User: The target is an immunity protein Imm33 domain-containing protein, and my binder is an 81-residue minibinder. Where do they meet?

Target: MQKHYKLNHKELADLASGRGLCVTTDKIVVDGAPVGYMVREEPEDDQDSGWRFFAGDEDDKYIDNPKNFSLLDLNVLANYDQSIVPFIDAPVGAAFDKVEGEFYDASDEAGE

Starting binder: SLAYEPMRRYIEMIRMLEEIDELYEENPELYEELAEKFDETFGEAEQVIVDNGVITMDVLMDFYEIALEIYRKVMEIRRRQ

Backbone model:
Amino acid sequence: MQKHYKLNHKELADLASGRGLCVTTDKIVVDGAPVGYMVREEPEDDQDSGWRFFAGDEDDKYIDNPKNFSLLDLNVLANYDQSIVPFIDAPVGAAFDKVEGEFYDASDEAGE
Amino acid sequence: SLAYEPMRRYIEMIRMLEEIDELYEENPELYEELAEKFDETFGEAEQVIVDNGVITMDVLMDFYEIALEIYRKVMEIRRRQ
Repeated sequence: MQKHYKLNHKELADLASGRGLCVTTDKIVVDGAPVGYMVREEPEDDQDSGWRFFAGDEDDKYIDNPKNFSLLDLNVLANYDQSIVPFIDAPVGAAFDKVEGEFYDASDEAGE
Repeated sequence: SLAYEPMRRYIEMIRMLEEIDELYEENPELYEELAEKFDETFGEAEQVIVDNGVITMDVLMDFYEIALEIYRKVMEIRRRQ
């Protein structure tokens, strides 16, 4: 039964497999923007990686609307934007902000 | 968190579907009409996931509501046993 409800994408490259689910905004998975901000929050359960991904230009009104978010396997997101791969094993509480194409530690800002 | 809602809804849905499946396996004839609806609906969900690899909140809430409807009917039938 559980197998029918897992995110499963058989033609993906193995970039981040076996690390669970994440949440992202539609700016990335619908509009095709690159990841500009990522944060690892406390997981909801053992299926949740804790990772949340944003394009970085989402305003407060956009963020406050749950309909702007999507659920996917972390490997699926890595296939949308492989630039996240070096950072995905960072501990809960980690955050990174992209400035001029490079990710920098933003963990002091995490939890907003 | 800002992105908490889709993950919570997904986990709740999965737990309901697991319980429905267990009850059906215990007594298939009791739940036969609901099982057909279940398989039809969640076979479609699996195809959407395979094709896209992403579940938007709108899609998730559609499946969540159907899962909840089936779950309530299964629990009502069980309670009468």

Expert: The site is a set of target strands bearing Leu21, Val23, Phe69, Leu71 and Leu72, beside an acidic loop with Glu44 and Asp45. The binder's first helix sets Met7 into it, and a binder loop adds Val54 and Ile55. Every structure and binding outcome here is computed, not measured.

User: Would you expect mutating binder Ile55 to Tyr to loosen its hold?

Expert: Yes, the predicted hold loosens. Ile55 makes a backbone hydrogen bond with target Leu71, whereas the mutant has no reliable placement. The ring may be too bulky there.

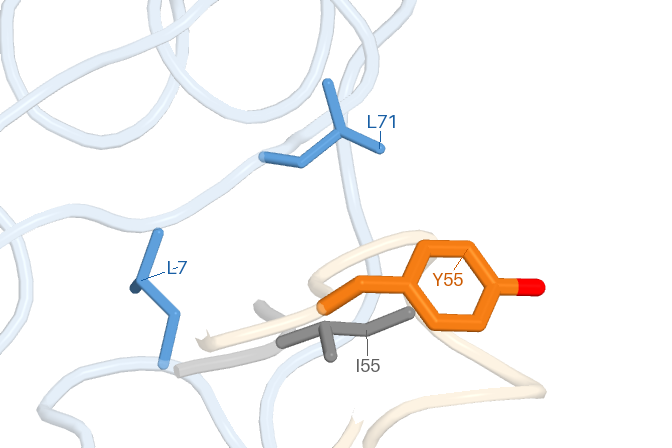
Ile55 to Tyr, with the old side chain gray, the new one orange, and target Leu7 and Leu71 blue. Dashes in these pictures mark polar contacts in a single prediction; the discussion ignores those that don't recur across predictions.

User: Does Leu17 to Met make the binder stick better?

Expert: No, predicted binding stays roughly where it was. Neither side chain at this first-helix position steadily touches the target. The starting design remains the current lead.

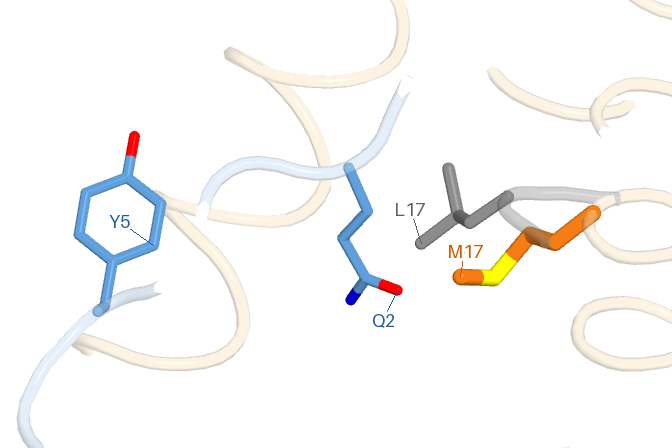
Leu17 to Met, with target Gln2 and Tyr5.

User: Would dropping Ile14 to Glu plus Val54 to Tyr mean missing a better binder?

Expert: No, predicted binding declines sharply. Ile14 has no steady target contact, Val54 rests on target Leu72, and the mutant cannot be placed with confidence. Either mutation could be responsible.

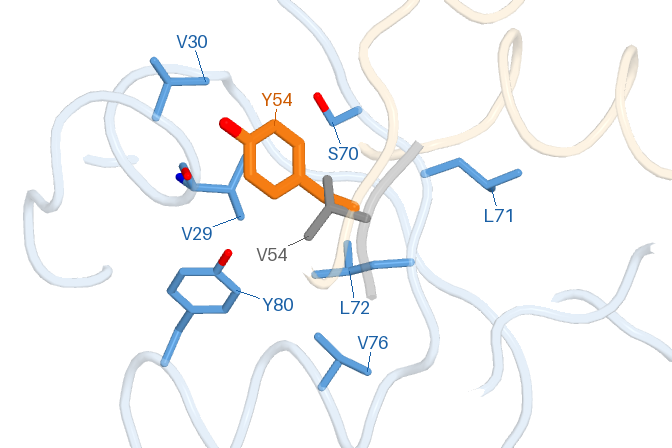
Val54 to Tyr, laid onto the earlier pose, with target Val29, Val30 and Leu72.

User: Is Val54 to Phe bad news for binding?

Expert: No, it is predicted to be very good news, and this mutant becomes the current lead. Valine reaches only target Leu72, while phenylalanine also reaches Val29 and Val30, probably filling a hydrophobic patch more fully. The pose shifts, and binder Asp58 meets target Lys67.

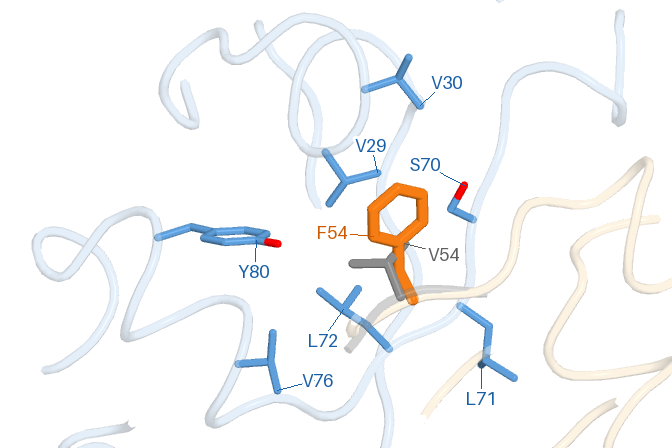
Val54 to Phe, with target Val29, Val30 and Leu72.

User: Does Glu5 to Ala with Tyr10 to Leu strengthen or weaken the complex?

Expert: It greatly weakens the modelled complex. In the first helix, Ala5 gains target Pro66, but Leu10 touches only target Leu71, where tyrosine also covers Leu21. Binder Arg15 loses its salt bridge to target Asp45 too. The two mutations' effects cannot be separated.

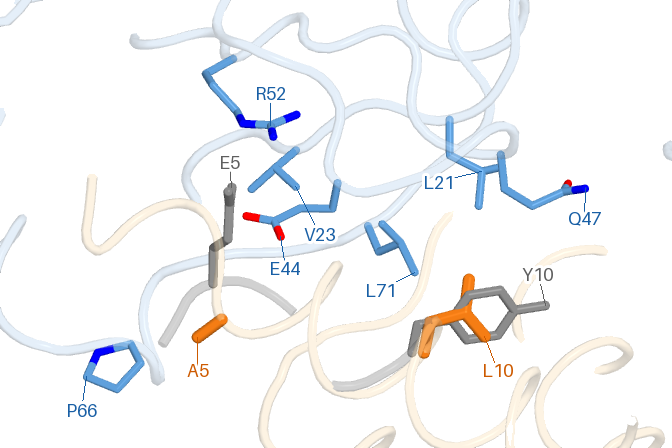
Tyr10 to Leu and Glu5 to Ala, with target Leu21, Pro66 and Leu71.

User: Does the binder bind better with Pro6 to Trp?

Expert: No, it is predicted to bind far worse. Pro6, in the first helix, sits against target Phe69, while tryptophan finds no steady partner. The binder shifts and its Met7 loses target Val23, suggesting there is little room for a large ring.

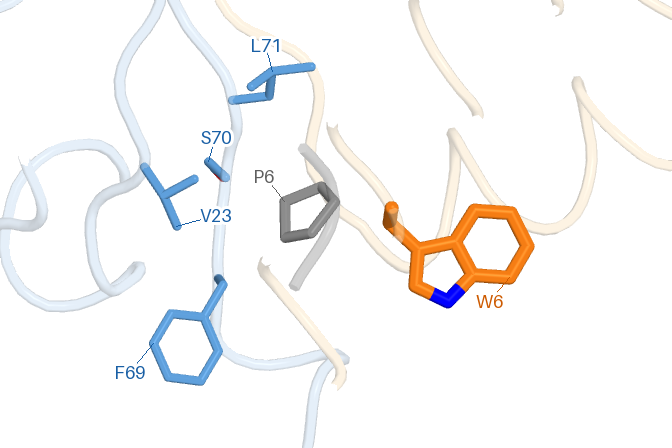
Pro6 to Trp, with target Val23 and Phe69.

User: Would you expect Ile11 to His plus Val50 to Phe to loosen the hold?

Expert: Yes, it loosens in the prediction. His11 keeps isoleucine's contact with target Asp45 and adds a hydrogen bond, but binder Arg15 loses its salt bridge there, perhaps a poor exchange. Phe50, in the second helix, only grazes target Asn8.

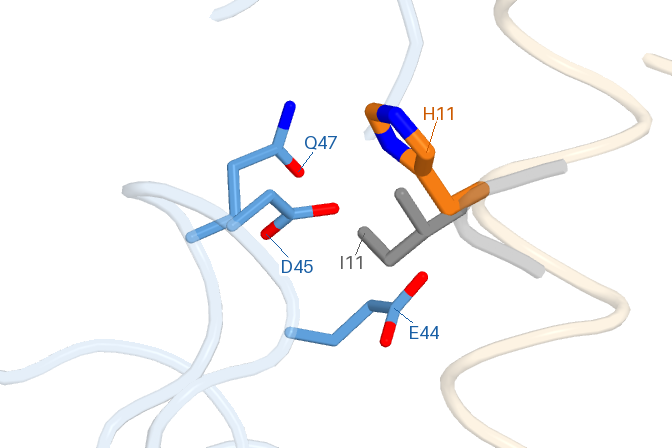
Ile11 to His, with target Glu44, Asp45 and Gln47.

User: Does Phe54 to Ala make the binder stick better?

Expert: No, it makes predicted binding worse. Alanine keeps target Leu72 and meets target Tyr5 in a shifted pose, but gives up Val29 and Val30. That supports the idea that the ring's reach matters.

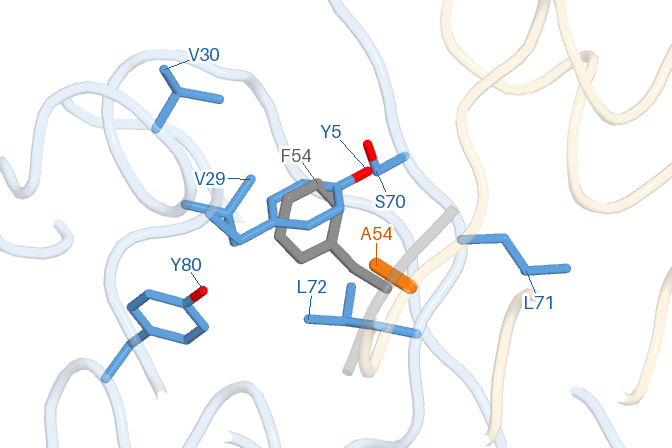
Phe54 to Ala, with target Tyr5, Val29, Val30 and Leu72.

User: I'm tempted to drop Arg15 to Lys with Ile55 to Trp. Would I miss a better binder?

Expert: No, computed binding falls steeply. Lys15, though still positive, lacks arginine's salt bridge to target Asp45. Trp55 keeps the backbone bond and packing with target Leu71, but the pose moves, separating binder Met7 from target Cys22 and binder Phe54 from target Val30.

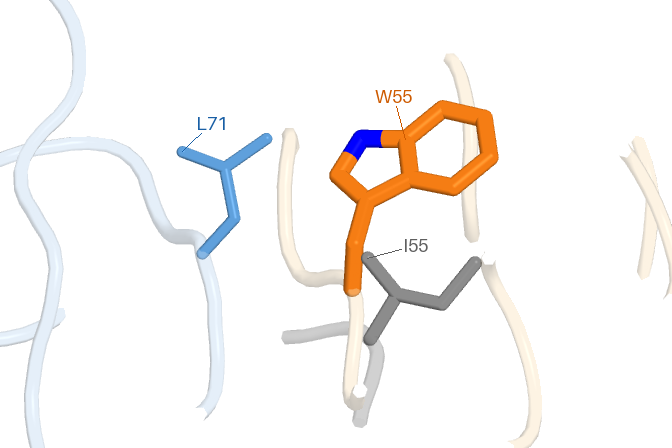
Ile55 to Trp, with target Leu71.

User: Is Ile55 to Ser bad news for binding?

Expert: Yes, very bad news in the prediction. The current lead's Ile55 both bonds to and leans on target Leu71, while this mutant finds no convincing pose. A small polar side chain may fail to steady the loop.

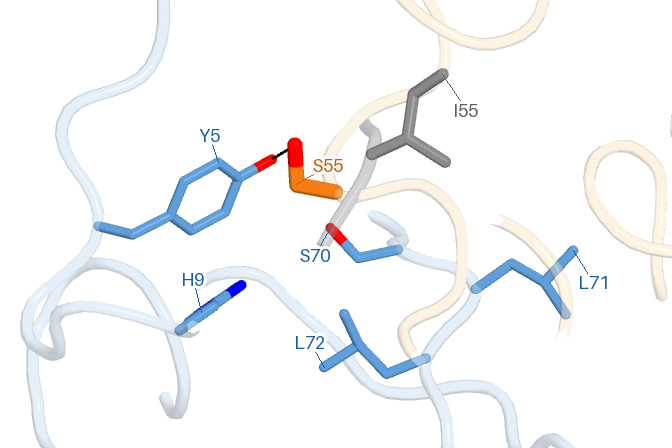
Ile55 to Ser, with target Ser70, Leu71 and Leu72.

User: Does Ile55 to Phe strengthen or weaken the complex?

Expert: It is predicted to weaken it severely. No dependable pose replaces isoleucine's fit against target Leu71. Being hydrophobic is apparently not enough, so shape probably counts.

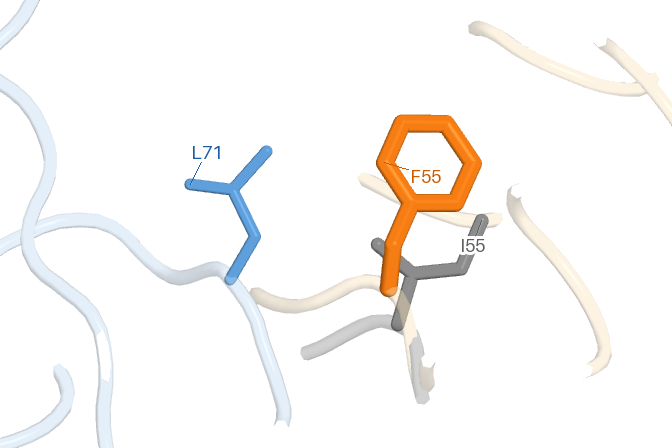
Ile55 to Phe, with target Leu71.

User: Is binding better with Asp51 to Glu and Phe54 to Leu?

Expert: No, it is computed to be far worse. In the second helix, Glu51 gains a backbone bond to target His9 as the pose shifts. Leu54 trades target Val30 for Tyr5, and the binder loses Arg15's salt bridge and Ile55's packing. Neither mutation is tested alone.

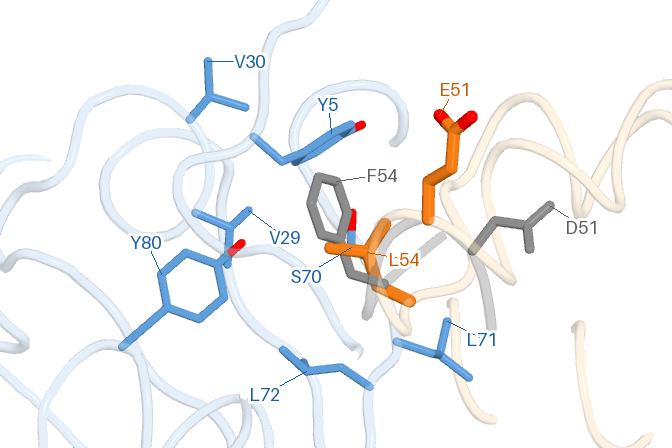
Phe54 to Leu and Asp51 to Glu, with target Tyr5, Val29, Val30 and Leu72.

User: Would you expect Tyr4 to Asn to loosen the hold?

Expert: No, the predicted hold tightens, making this the current lead, with Phe54 retained. Tyr4 has no steady contact in the previous lead, whereas Asn4 hydrogen-bonds to target Glu41 and Arg52. Its amide can both donate and accept, which plausibly suits that charged pair. Nearby in the first helix, Leu2 gains target Asp64 and Ala3 gains target Arg52, although Arg15's salt bridge goes.

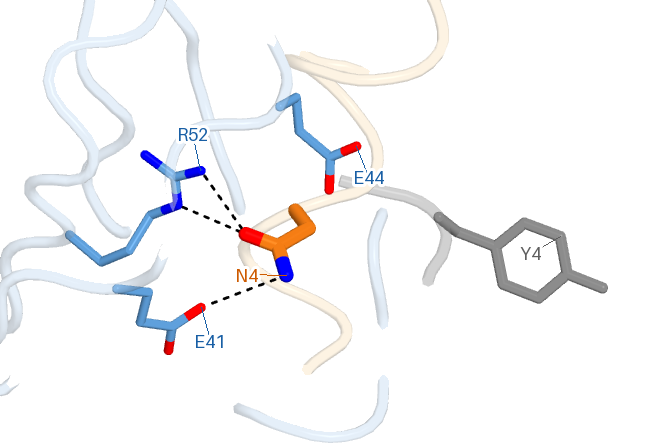
Tyr4 to Asn, the old binder laid onto the new pose, with target Glu41 and Arg52.

User: Does Arg8 to Asn make the binder stick better?

Expert: No, modelled binding worsens. Both first-helix side chains touch target Glu44, but only arginine forms a salt bridge, so the lost charge is the likely cost.

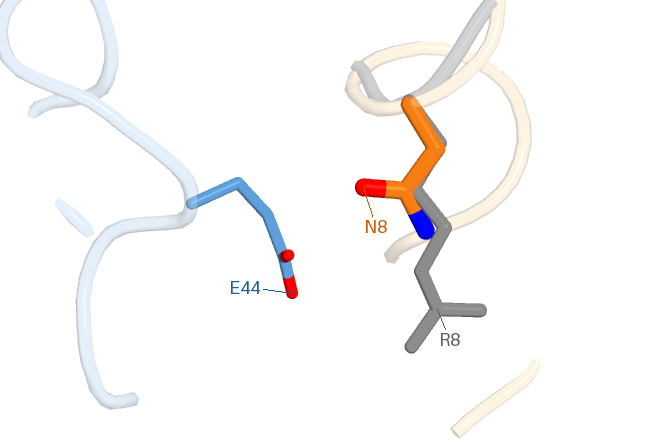
Arg8 to Asn, with target Glu44.

User: Would skipping Met57 to His mean missing a better binder?

Expert: No, binding is expected to decline. Either residue, in the third helix, lies against target Pro66 and Lys67 and makes a backbone bond with Phe69. The contacts do not explain the difference.

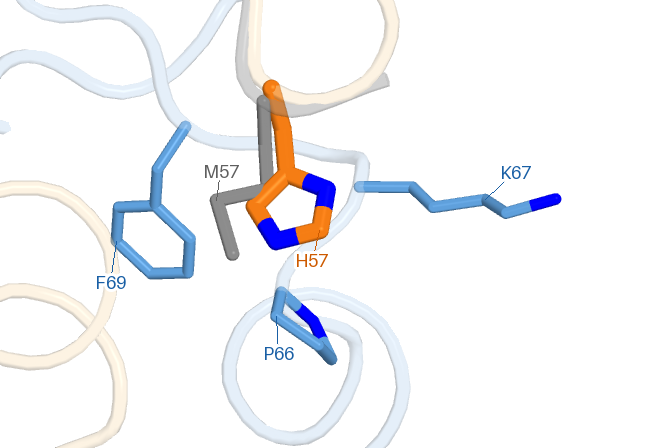
Met57 to His, with target Pro66, Lys67 and Phe69.

User: Is Met7 to Asp with Ile55 to Leu bad news?

Expert: Yes, predicted binding is far worse, with no trustworthy pose. Met7 nestles among target Leu21, Cys22, Val23, Glu44, Asp48 and Leu71. Aspartate would plausibly suit neither the hydrophobic nor the acidic neighbours, though Leu55 may also disturb the fit at target Leu71.

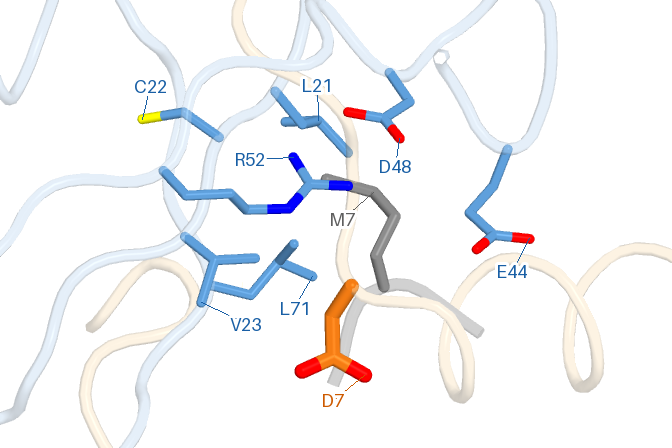
Met7 to Asp, laid onto the earlier pose, with target Leu21, Val23, Glu44 and Asp48.

User: Does Tyr10 to Ser plus Phe54 to Trp strengthen or weaken the complex?

Expert: It weakens the predicted complex greatly. Ser10 loses target Leu21 and only brushes Leu71, while Trp54 exchanges target Val30 for Tyr80. Losing one ring or enlarging the other could explain it.

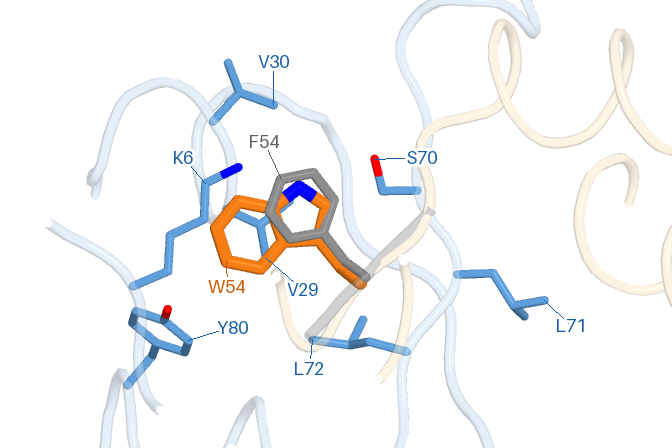
Phe54 to Trp, with target Val29, Val30, Leu72 and Tyr80.

User: Does the binder bind better with Leu2 to Ala and Tyr10 to Trp?

Expert: Yes, it is predicted to bind better, and both mutations join the current lead. Ala2 keeps target Asp64 and Pro66 and adds Phe69, perhaps because a smaller residue lets the helix tip settle closer. Trp10 keeps target Leu71 but loses Leu21. Neither can be credited alone.

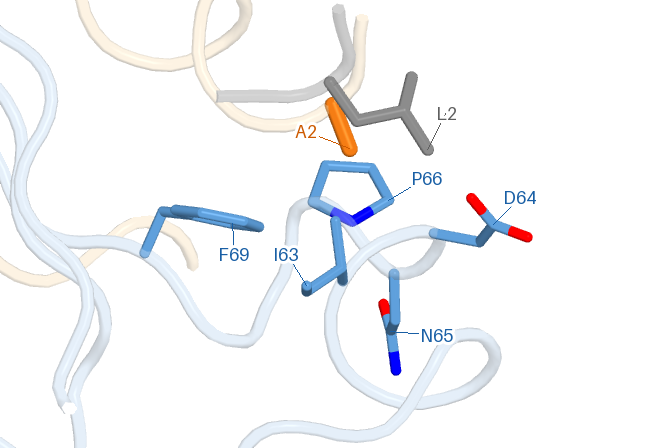
Leu2 to Ala, with target Asp64, Pro66 and Phe69.

User: Would you expect Thr56 to Asp to loosen the hold?

Expert: Yes, the modelled hold loosens. This loop threonine lightly touches target Asp26, Val30, Phe69 and Ser70. Aspartate loses the touch on Val30 and may be repelled by Asp26.

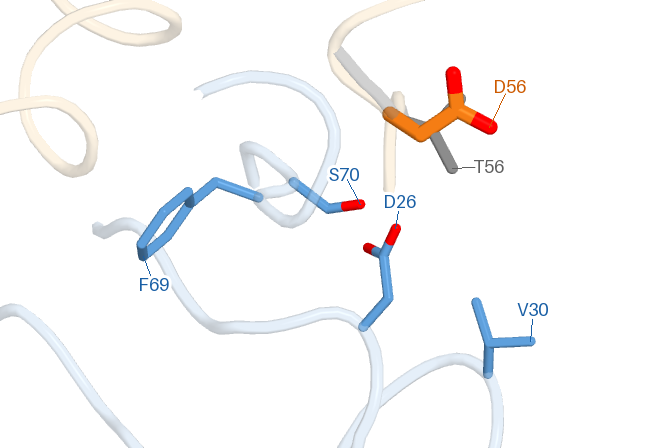
Thr56 to Asp, with target Asp26, Val30, Phe69 and Ser70.

User: Which design ranks best, and what does this target want?

Expert: The best carries Leu2 to Ala, Tyr4 to Asn, Tyr10 to Trp and Val54 to Phe. It is predicted to bind far better than the start, with a confidently modelled interface.

Best binder: SAANEPMRRWIEMIRMLEEIDELYEENPELYEELAEKFDETFGEAEQVIVDNGFITMDVLMDFYEIALEIYRKVMEIRRRQ

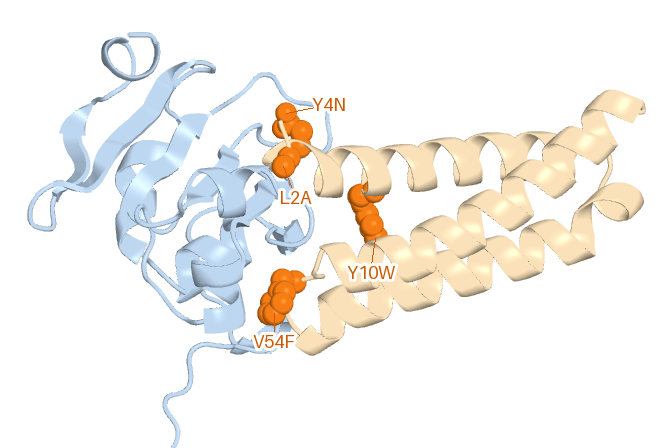
The whole final complex, target pale blue and binder pale orange, with side chains that differ from the start as orange spheres.

In the binder's loop, the predictions favor Phe54 against target Val29, Val30 and Leu72, and Ile55 against target Leu71, with Met57 just beyond. In the first helix, they favor hydrophobic Met7 in the middle of the site, a small amide at position 4 for target Glu41 and Arg52, positive Arg8 for target Glu44, and compact Pro6 against target Phe69. Small Ala2 and aromatic Trp10 are favored as a pair.

They disfavor aromatics or serine at binder position 55, alanine at 54, tryptophan at 6, asparagine at 8, aspartate at 56 and histidine at 57. Aspartate at 7, smaller residues at 10, and leucine, tyrosine or tryptophan at 54 also look risky, although each appears only alongside another mutation.